# Minibinder design against a Sutterellaceae DUF2007 domain-containing protein

The target was a DUF2007 domain-containing protein from Sutterellaceae.

Target sequence: MFSKKDTTRKLGTWPDPVTADIAAGTLKASGIDCEVRNTLLWSAAGELPPDICAPEIWLTDARDMARARAILKEIAENAEAPAWVCPNCGETIEAQFGQCWKCASVKPAKP

Starting binder sequence: QQQQQQQQLLIDLLRAAIMFRKNQNNKEILEKLRRFLRNSKKQMRRMGAPSREIRKVERMEREVEKALQQ

Predicted structure:
């Protein structure tokens, strides 16, 4: 009987467990069900995790793959957006910050 | 509305994590990240976030501080 390894739900690997957990949480908040794998080896083991045990994110439903990749790509590669000016303190804030790093005011919503 | 605020916080933290990985030698950016992370922890405490979530931000903050000392 033939069996086929199904990796179509694997979104990718991450450089560390903290970043992986935050990415998975972001996807869940966007309505994409997913889980992080391989984080227990990092938390239970010695000082350096094995290279082959990088954290992975897996989707529950493969049909969410394109949407999940688009969300993460926009977040990860949004270095081209213009800086914004904090309405509370006047500081010019890099586009990657959604809150002013100086006074914590939230970036104004775009209508 | 509270779901949108939590969603935005997670997006902001992910952007911070990615920004850190791309800017480990940029002192100006690292100092801004450190302030952002400290502000984020204060916000999380006011919202009643679980301690394990706050510890993740604390871990990232320590890595930023270590990079500043290089």
């Amino acid at each position: 009987m033939f069996s086929k390894k199904d990796t179509t739900r694997k979104l990718g690997t991450w450089p560390d467990p903290v970043t992986a957990d935050i990415a998975a949480g972001t996807l869940k908040a966007s309505g994409i069900d997913c889980e992080v794998r391989n984080t227990l080896l990092w938390s239970a083991a010695g000082e350096l995790p094995p290279d082959i045990c990088a954290p992975e994110i897996w989707l529950t439903d493969a049909r969410d793959m394109a949407r999940a990749r688009a969300i993460l790509k926009e977040i990860a590669e949004n270095a081209e957006a213009p800086a914004w000016v904090c309405p509370n303190c006047g500081e010019t804030i890099e586009a990657q910050f959604g809150q002013c790093w100086k006074c914590a005011s939230v970036k104004p919503a775009k209508p | 509305q509270q779901q949108q605020q939590q969603q935005q916080l997670l997006i902001d933290l992910l952007r911070a994590a990615i920004m850190f990985r791309k800017n480990q030698n940029n002192k100006e950016i690292l100092e801004k990240l450190r302030r952002f992370l400290r502000n984020s922890k204060k916000q999380m405490r006011r919202m009643g976030a679980p301690s394990r979530e706050i510890r993740k931000v604390e871990r990232m903050e320590r890595e930023v501080e270590k990079a500043l000392q290089q």

All structures here were modelled, and every effect on binding comes from a calculated interface score rather than an experiment.

## Helix 3 and target Ile22

The binder mutation Lys56→Leu was predicted to improve binding greatly. In helix 3, lysine had rested against the target's Asp21 without a salt bridge. Leucine kept that contact and also reached target Ile22, probably giving this hydrophobic residue a better partner. The design became the running best.

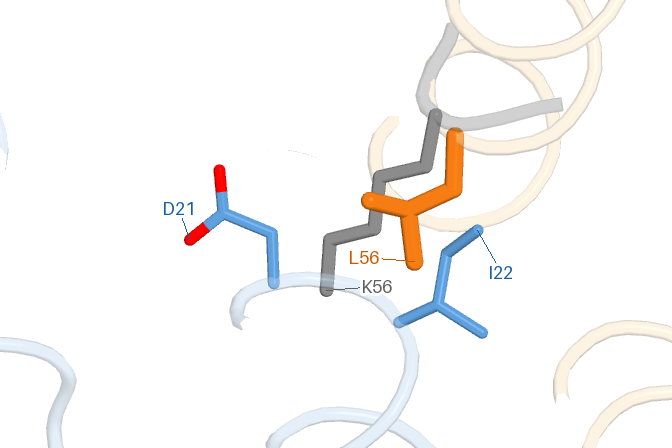
Lys56→Leu beside target Asp21 and Ile22, with the old side chain gray, the new one orange and target residues blue. Throughout, dashed lines are the polar contacts of just the one model drawn; the description keeps to bonds found in a majority of the models.

## Helices 1 and 2 and the target's Phe97–Trp101 loop

Gln5→Asn/Gln7→Glu/Lys32→Leu/Phe36→Pro was predicted to be strongly deleterious. Leu32 gave up lysine's salt bridge to target Glu94 and its packing on Phe97 and Trp101. Pro36 still met both rings, but proline tends to distort a helix. Either change may have outweighed Asn5's new hydrogen bond to target Gln99.

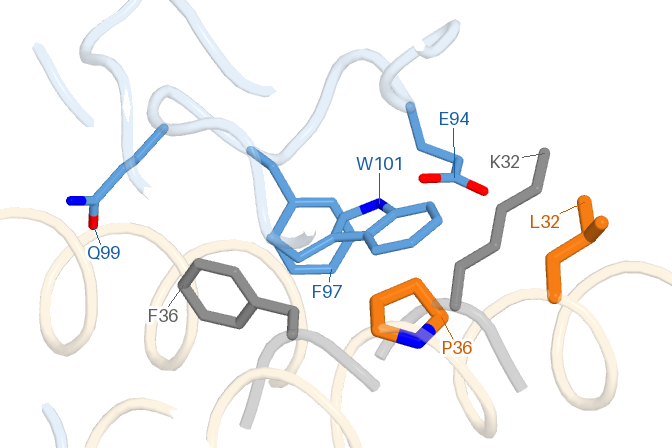
Phe36→Pro and Lys32→Leu with target Glu94, Phe97 and Trp101.

Gln7→Glu/Asn39→Ile was predicted to be neutral and was not kept. Glu7 preserved the hydrogen bond to target Ser30. Ile39 replaced a hydrogen bond to the backbone of target Trp101 with packing against that residue, apparently an even trade.

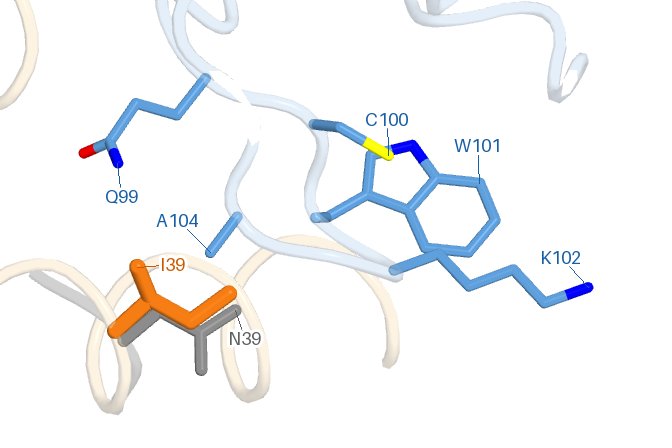
Asn39→Ile near target Trp101 and Ala104.

Leu13→Met/Arg35→Asp was far inferior by the score. Met13 only grazed target Ile22, where leucine had packed. The short, acidic Asp35 lost arginine's hydrogen bond to the backbone of target Lys102 and most of its contact with Trp101. The two effects could not be separated.

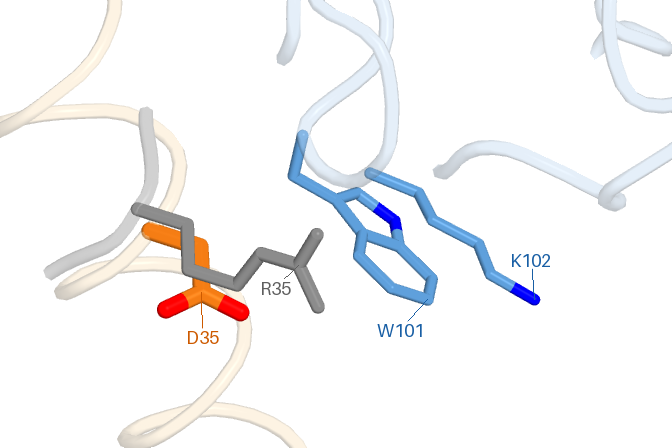
Arg35→Asp with target Trp101 and Lys102.

Leu13→Gln/Arg15→Glu/Lys32→Glu/Arg59→Phe was predicted to be very harmful, and the complex could not be modelled reliably. The mutations removed a hydrophobic partner of target Ile22, the arginine lying against Ile75, and the basic partners of Glu94 and Asp21. Charge repulsion between binder Glu32 and target Glu94 may have contributed.

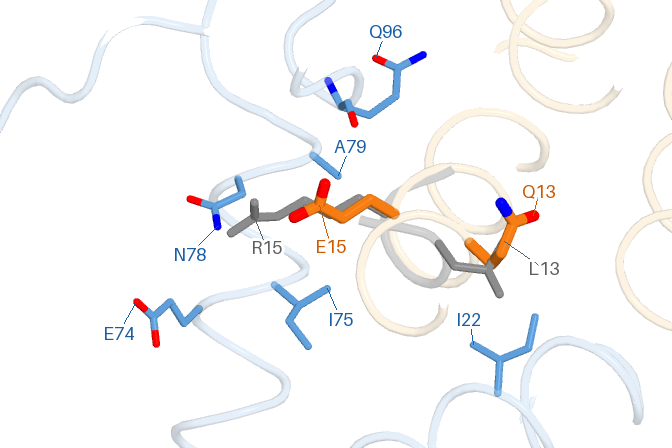
Arg15→Glu and Leu13→Gln with target Ile22, Ile75, Asn78 and Gln96.

Phe36→Tyr/Asn39→Ile was predicted to improve binding and became the running best. Tyr36 kept an aromatic ring on target Phe97, while Ile39 lay against Trp101 and Ala104. Since Ile39 had been neutral alongside Glu7, the tyrosine or the pairing may have mattered, though the contacts offered no clear explanation.

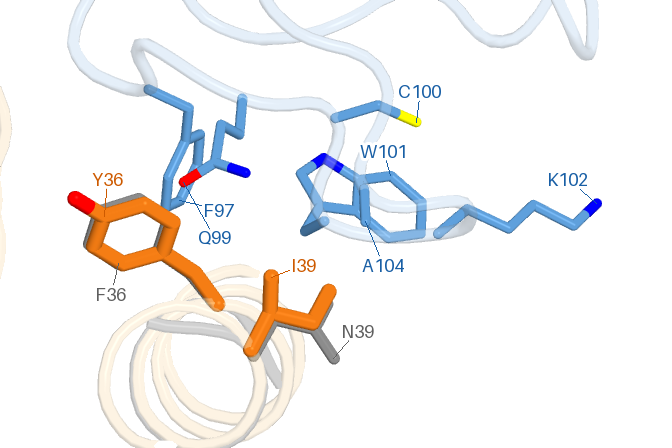
Asn39→Ile and Phe36→Tyr with target Phe97, Trp101 and Ala104.

Leu10→Asn/Ala17→Tyr/Met19→Leu/Arg21→Gln was predicted to impair binding severely. Asn10 added a hydrogen bond to the backbone of target Gly25 but put a polar group where leucine had covered Thr26. Tyr17 brought a bulky ring against target Thr19, Leu19 no longer reached Glu94, and Gln21 lost the salt bridge to Asp16. No single cause stood out.

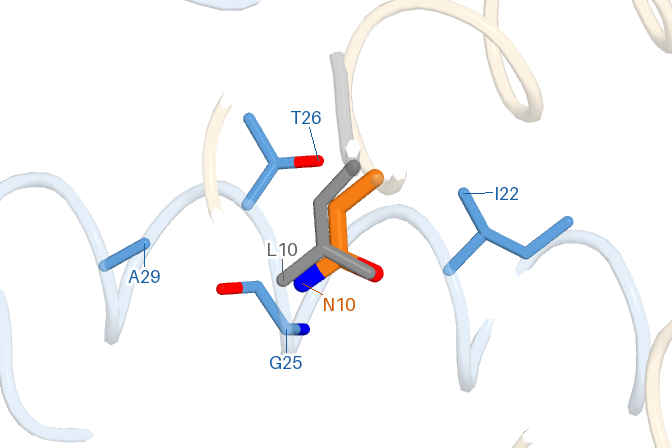
Leu10→Asn beside target Gly25 and Thr26.

For Met19→Leu/Gln43→Asn, the prediction was neutral, and the running best stayed. Leu19 lost contact with target Glu94 but still packed on Gln96 and Phe97, suggesting that these mattered more. The shorter amide of Asn43 still hydrogen-bonded to target Gln99.

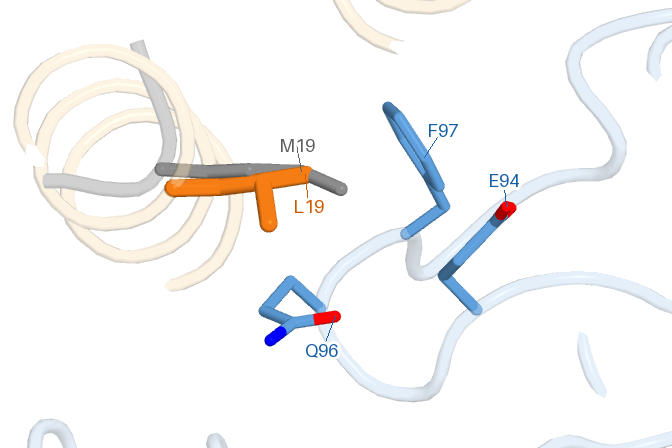
Met19→Leu with target Glu94, Gln96 and Phe97.

## Helix 1 and the target surface around Ile22 and Ile75

Gln1→Ser/Asp12→Asn/Ile18→Leu/Ser40→Leu was superior by the score and was carried forward. Ile18 had only brushed target Ile75, whereas leucine, which branches farther from the backbone, settled against Ala76. Binder Arg15 and Tyr36 gained hydrogen bonds to the backbones of target Ile75 and Gly98, respectively. Ser1, Asn12 and Leu40 made little or no contact. Closer seating of the binder may explain the gain, but no mutation was tested alone.

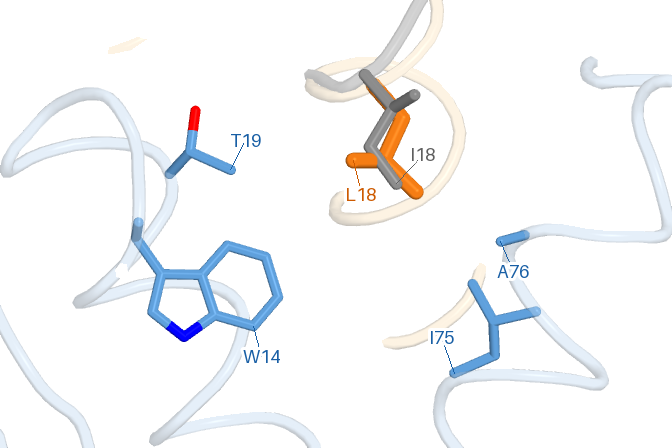
Ile18→Leu near target Ile75 and Ala76.

Arg21→Leu was predicted to be harmless but offered no gain and was dropped. The salt bridge to target Asp16 gave way to packing on Thr19, so this charge pair appeared replaceable.

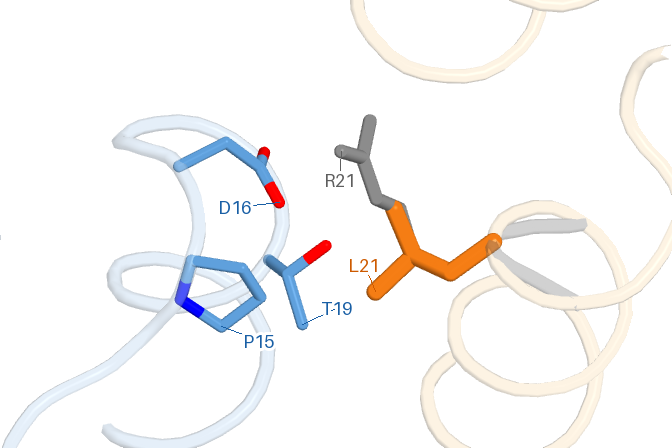
Arg21→Leu with target Asp16 and Thr19.

Leu9→Ile/Leu14→Ile/Ile39→Met/Gln43→Thr was predicted to be highly deleterious. Ile14 touched the same target residues as leucine (Ile22, Ala23, Thr26 and Ile75), yet binder Gln7 came away from Ala29 and Ser30, and the backbone hydrogen bond from Leu10 to target Thr26 disappeared. Branching near the backbone may have shifted helix 1. Thr43 also lost the hydrogen bond to target Gln99.

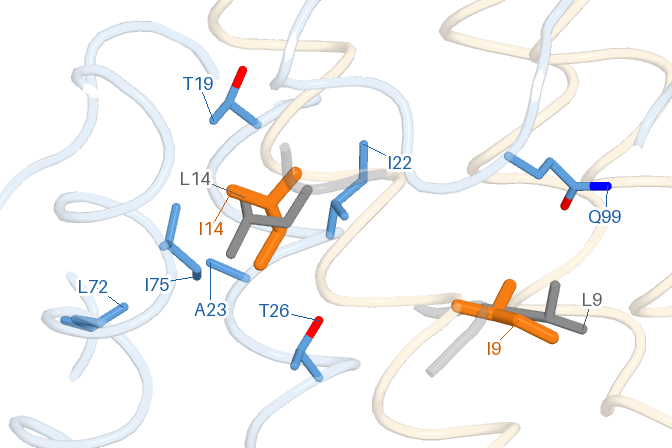
Leu14→Ile and Leu9→Ile with target Ile22, Ala23, Thr26, Ile75 and Gln99.

By the score, Leu14→Ile/Ala17→Phe/Ile39→Met/Glu63→Trp was also far inferior. Ile14 moved from target Ala23, Thr26 and Ile75 toward Trp14 and Thr19, and the large Phe17 met Pro15. Met39 lost target Trp101, and Trp63 found no stable partner. The same Gln7 and Leu10 contacts vanished again, casting suspicion on the shared Ile14, although Met39 was shared too.

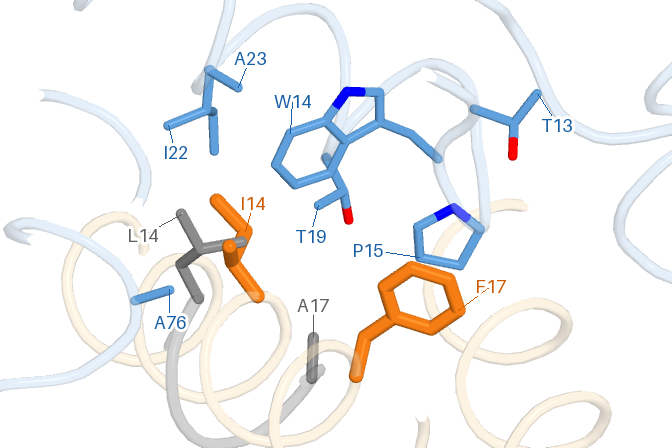
Leu14→Ile and Ala17→Phe with target Trp14, Pro15, Thr19 and Ile22.

Met19→Leu/Arg21→Lys was predicted to be neutral and was set aside. Lys21 kept the positive charge and the salt bridge to target Asp16, while Leu19 again covered Gln96 and Phe97, so the chemistry changed little.

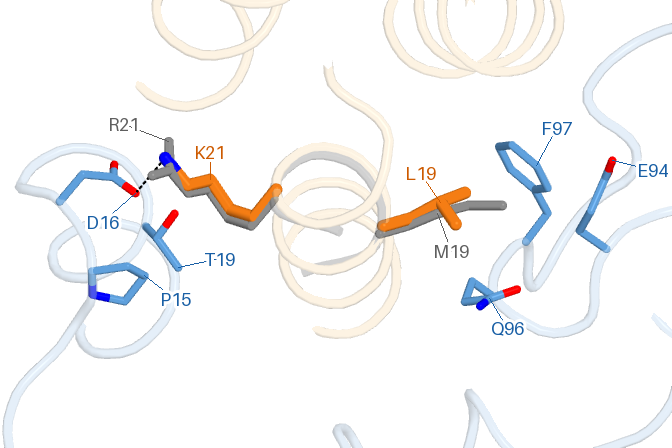
Arg21→Lys and Met19→Leu with target Asp16, Gln96 and Phe97.

Leu14→Met left predicted binding about the same and was not adopted. Methionine retained target Ile22, Ala23 and Ile75 and exchanged Thr26 for Trp14. A flexible, unbranched hydrophobic chain seemed to fit this site as well as leucine.

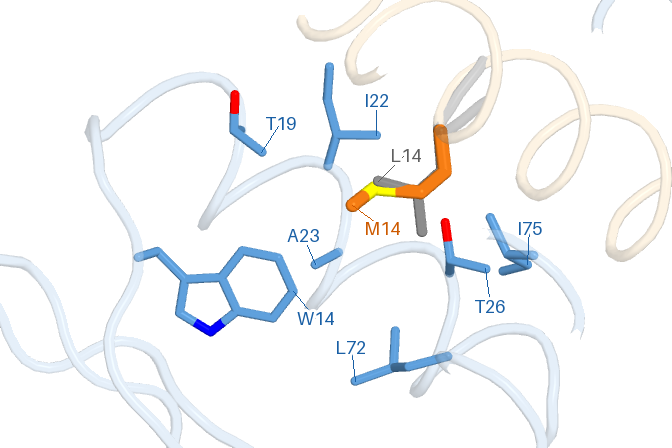
Leu14→Met among target Trp14, Ile22, Ala23 and Ile75.

A large impairment of binding was predicted for Leu10→Phe/Leu13→Gly/Arg35→Pro/Ile39→Val. Phe10 extended to target Ala29, but Gly13 lost most of the contact with Ile22, and Pro35 and Val39 withdrew from Trp101. Besides removing packing, glycine and proline probably destabilized their helices.

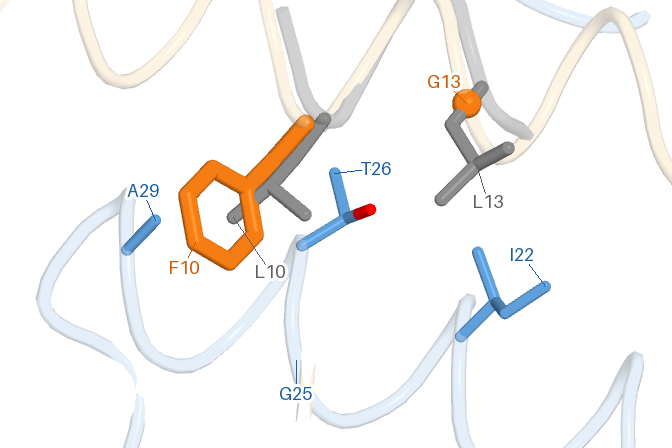
Leu10→Phe and Leu13→Gly with target Ile22, Thr26 and Ala29.

## Contacts from target Val18 to Phe97

Arg35→Ala/Arg59→Gln was predicted to be neutral, leaving the running best unchanged. Ala35 scarcely reached target Trp101, and Gln59 stayed on Val18 without the salt bridge to Asp21. Neither arginine seemed essential. The earlier losses with Asp35 and Pro35 therefore probably reflected those particular residues, both poor helix formers, or accompanying mutations such as those at binder Leu13.

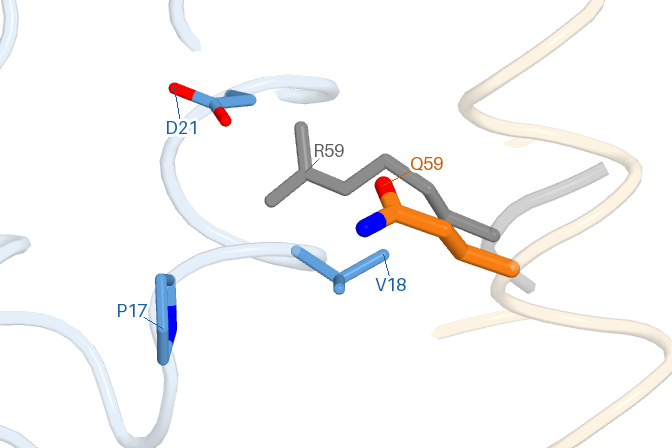
Arg59→Gln with target Val18 and Asp21.

Leu14→Lys/Ala17→Gly/Leu18→Val/Leu56→Ile was predicted to be severely harmful, with no trustworthy placement of the binder. Lys14 would have buried a charge between target Ile22 and Ile75, a plausible cause. Gly17 may also have loosened helix 1, while Val18 and Ile56 replaced the binder leucines that had met target Ala76 and Ile22.

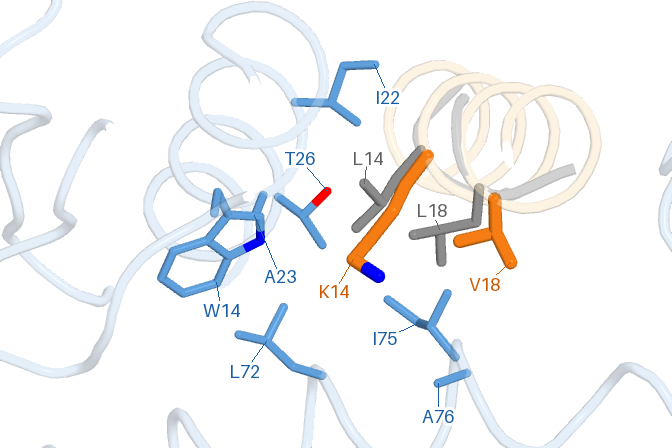
Leu14→Lys and Leu18→Val with target Ile22, Ile75 and Ala76.

Met19→Asn alone was predicted to impair binding sharply. Asparagine kept target Gln96 but lost Glu94 and Phe97. Binder Leu18 also left target Ala76, and Tyr36 lost its hydrogen bond to Gly98. Because leucine had been tolerated without reaching Glu94, hydrophobic contact with Phe97 was probably what this position needed.

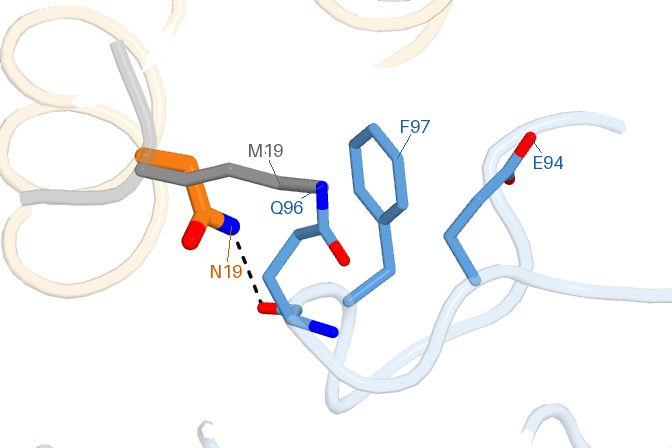
Met19→Asn with target Glu94, Gln96 and Phe97.

Glu63→Val was predicted to be neutral and was not kept. Both side chains only skimmed target Val18, consistent with a position at the rim of the interface.

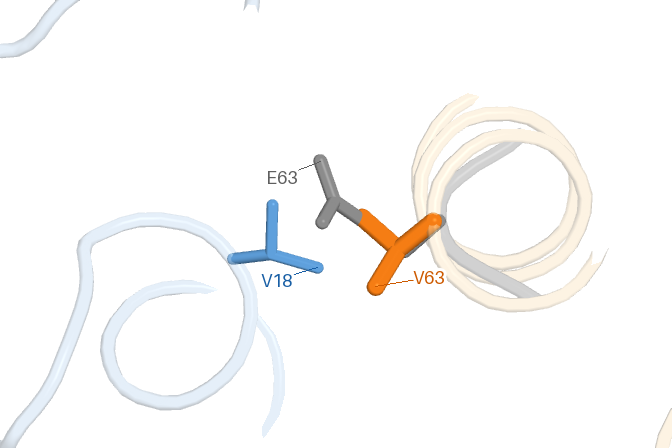
Glu63→Val near target Val18.

## The final design and what the target favors

The best design overall combined Gln1→Ser/Asp12→Asn/Ile18→Leu/Phe36→Tyr/Asn39→Ile/Ser40→Leu/Lys56→Leu. It was far superior to the start by the score, and its interface was modelled with confidence.

Final binder sequence: SQQQQQQQLLINLLRAALMFRKNQNNKEILEKLRRYLRILKKQMRRMGAPSREIRLVERMEREVEKALQQ

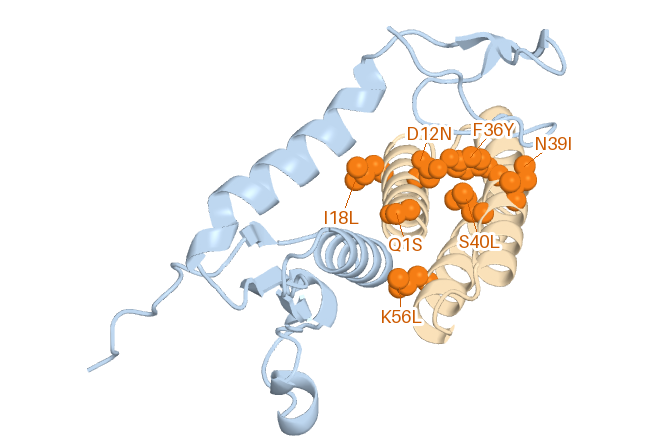
The final complex, with the target pale blue, the binder pale orange and side chains that differ from the start as orange spheres.

The predictions favored hydrophobic coverage of two target surfaces. Around Ile22 and Ile75, they favored leucine at binder position 56 and leucine or methionine at 14, supported less directly by leucines at 10, 13 and 18. On the Phe97–Trp101 loop, they favored methionine or leucine at binder position 19 and, as a pair, tyrosine at 36 with isoleucine at 39.

Binder Lys32, paired with target Glu94, looked worth keeping, although it was never changed alone. The salt bridges from binder positions 21 and 59 appeared optional, and an amide of either length served at 43.

The clearest choice to avoid was a small polar residue at binder position 19. Designs with several mutations also argued, less conclusively, against isoleucine or lysine at 14, replacing Leu13, bulky rings at 17, and proline or glycine within the contacting helices.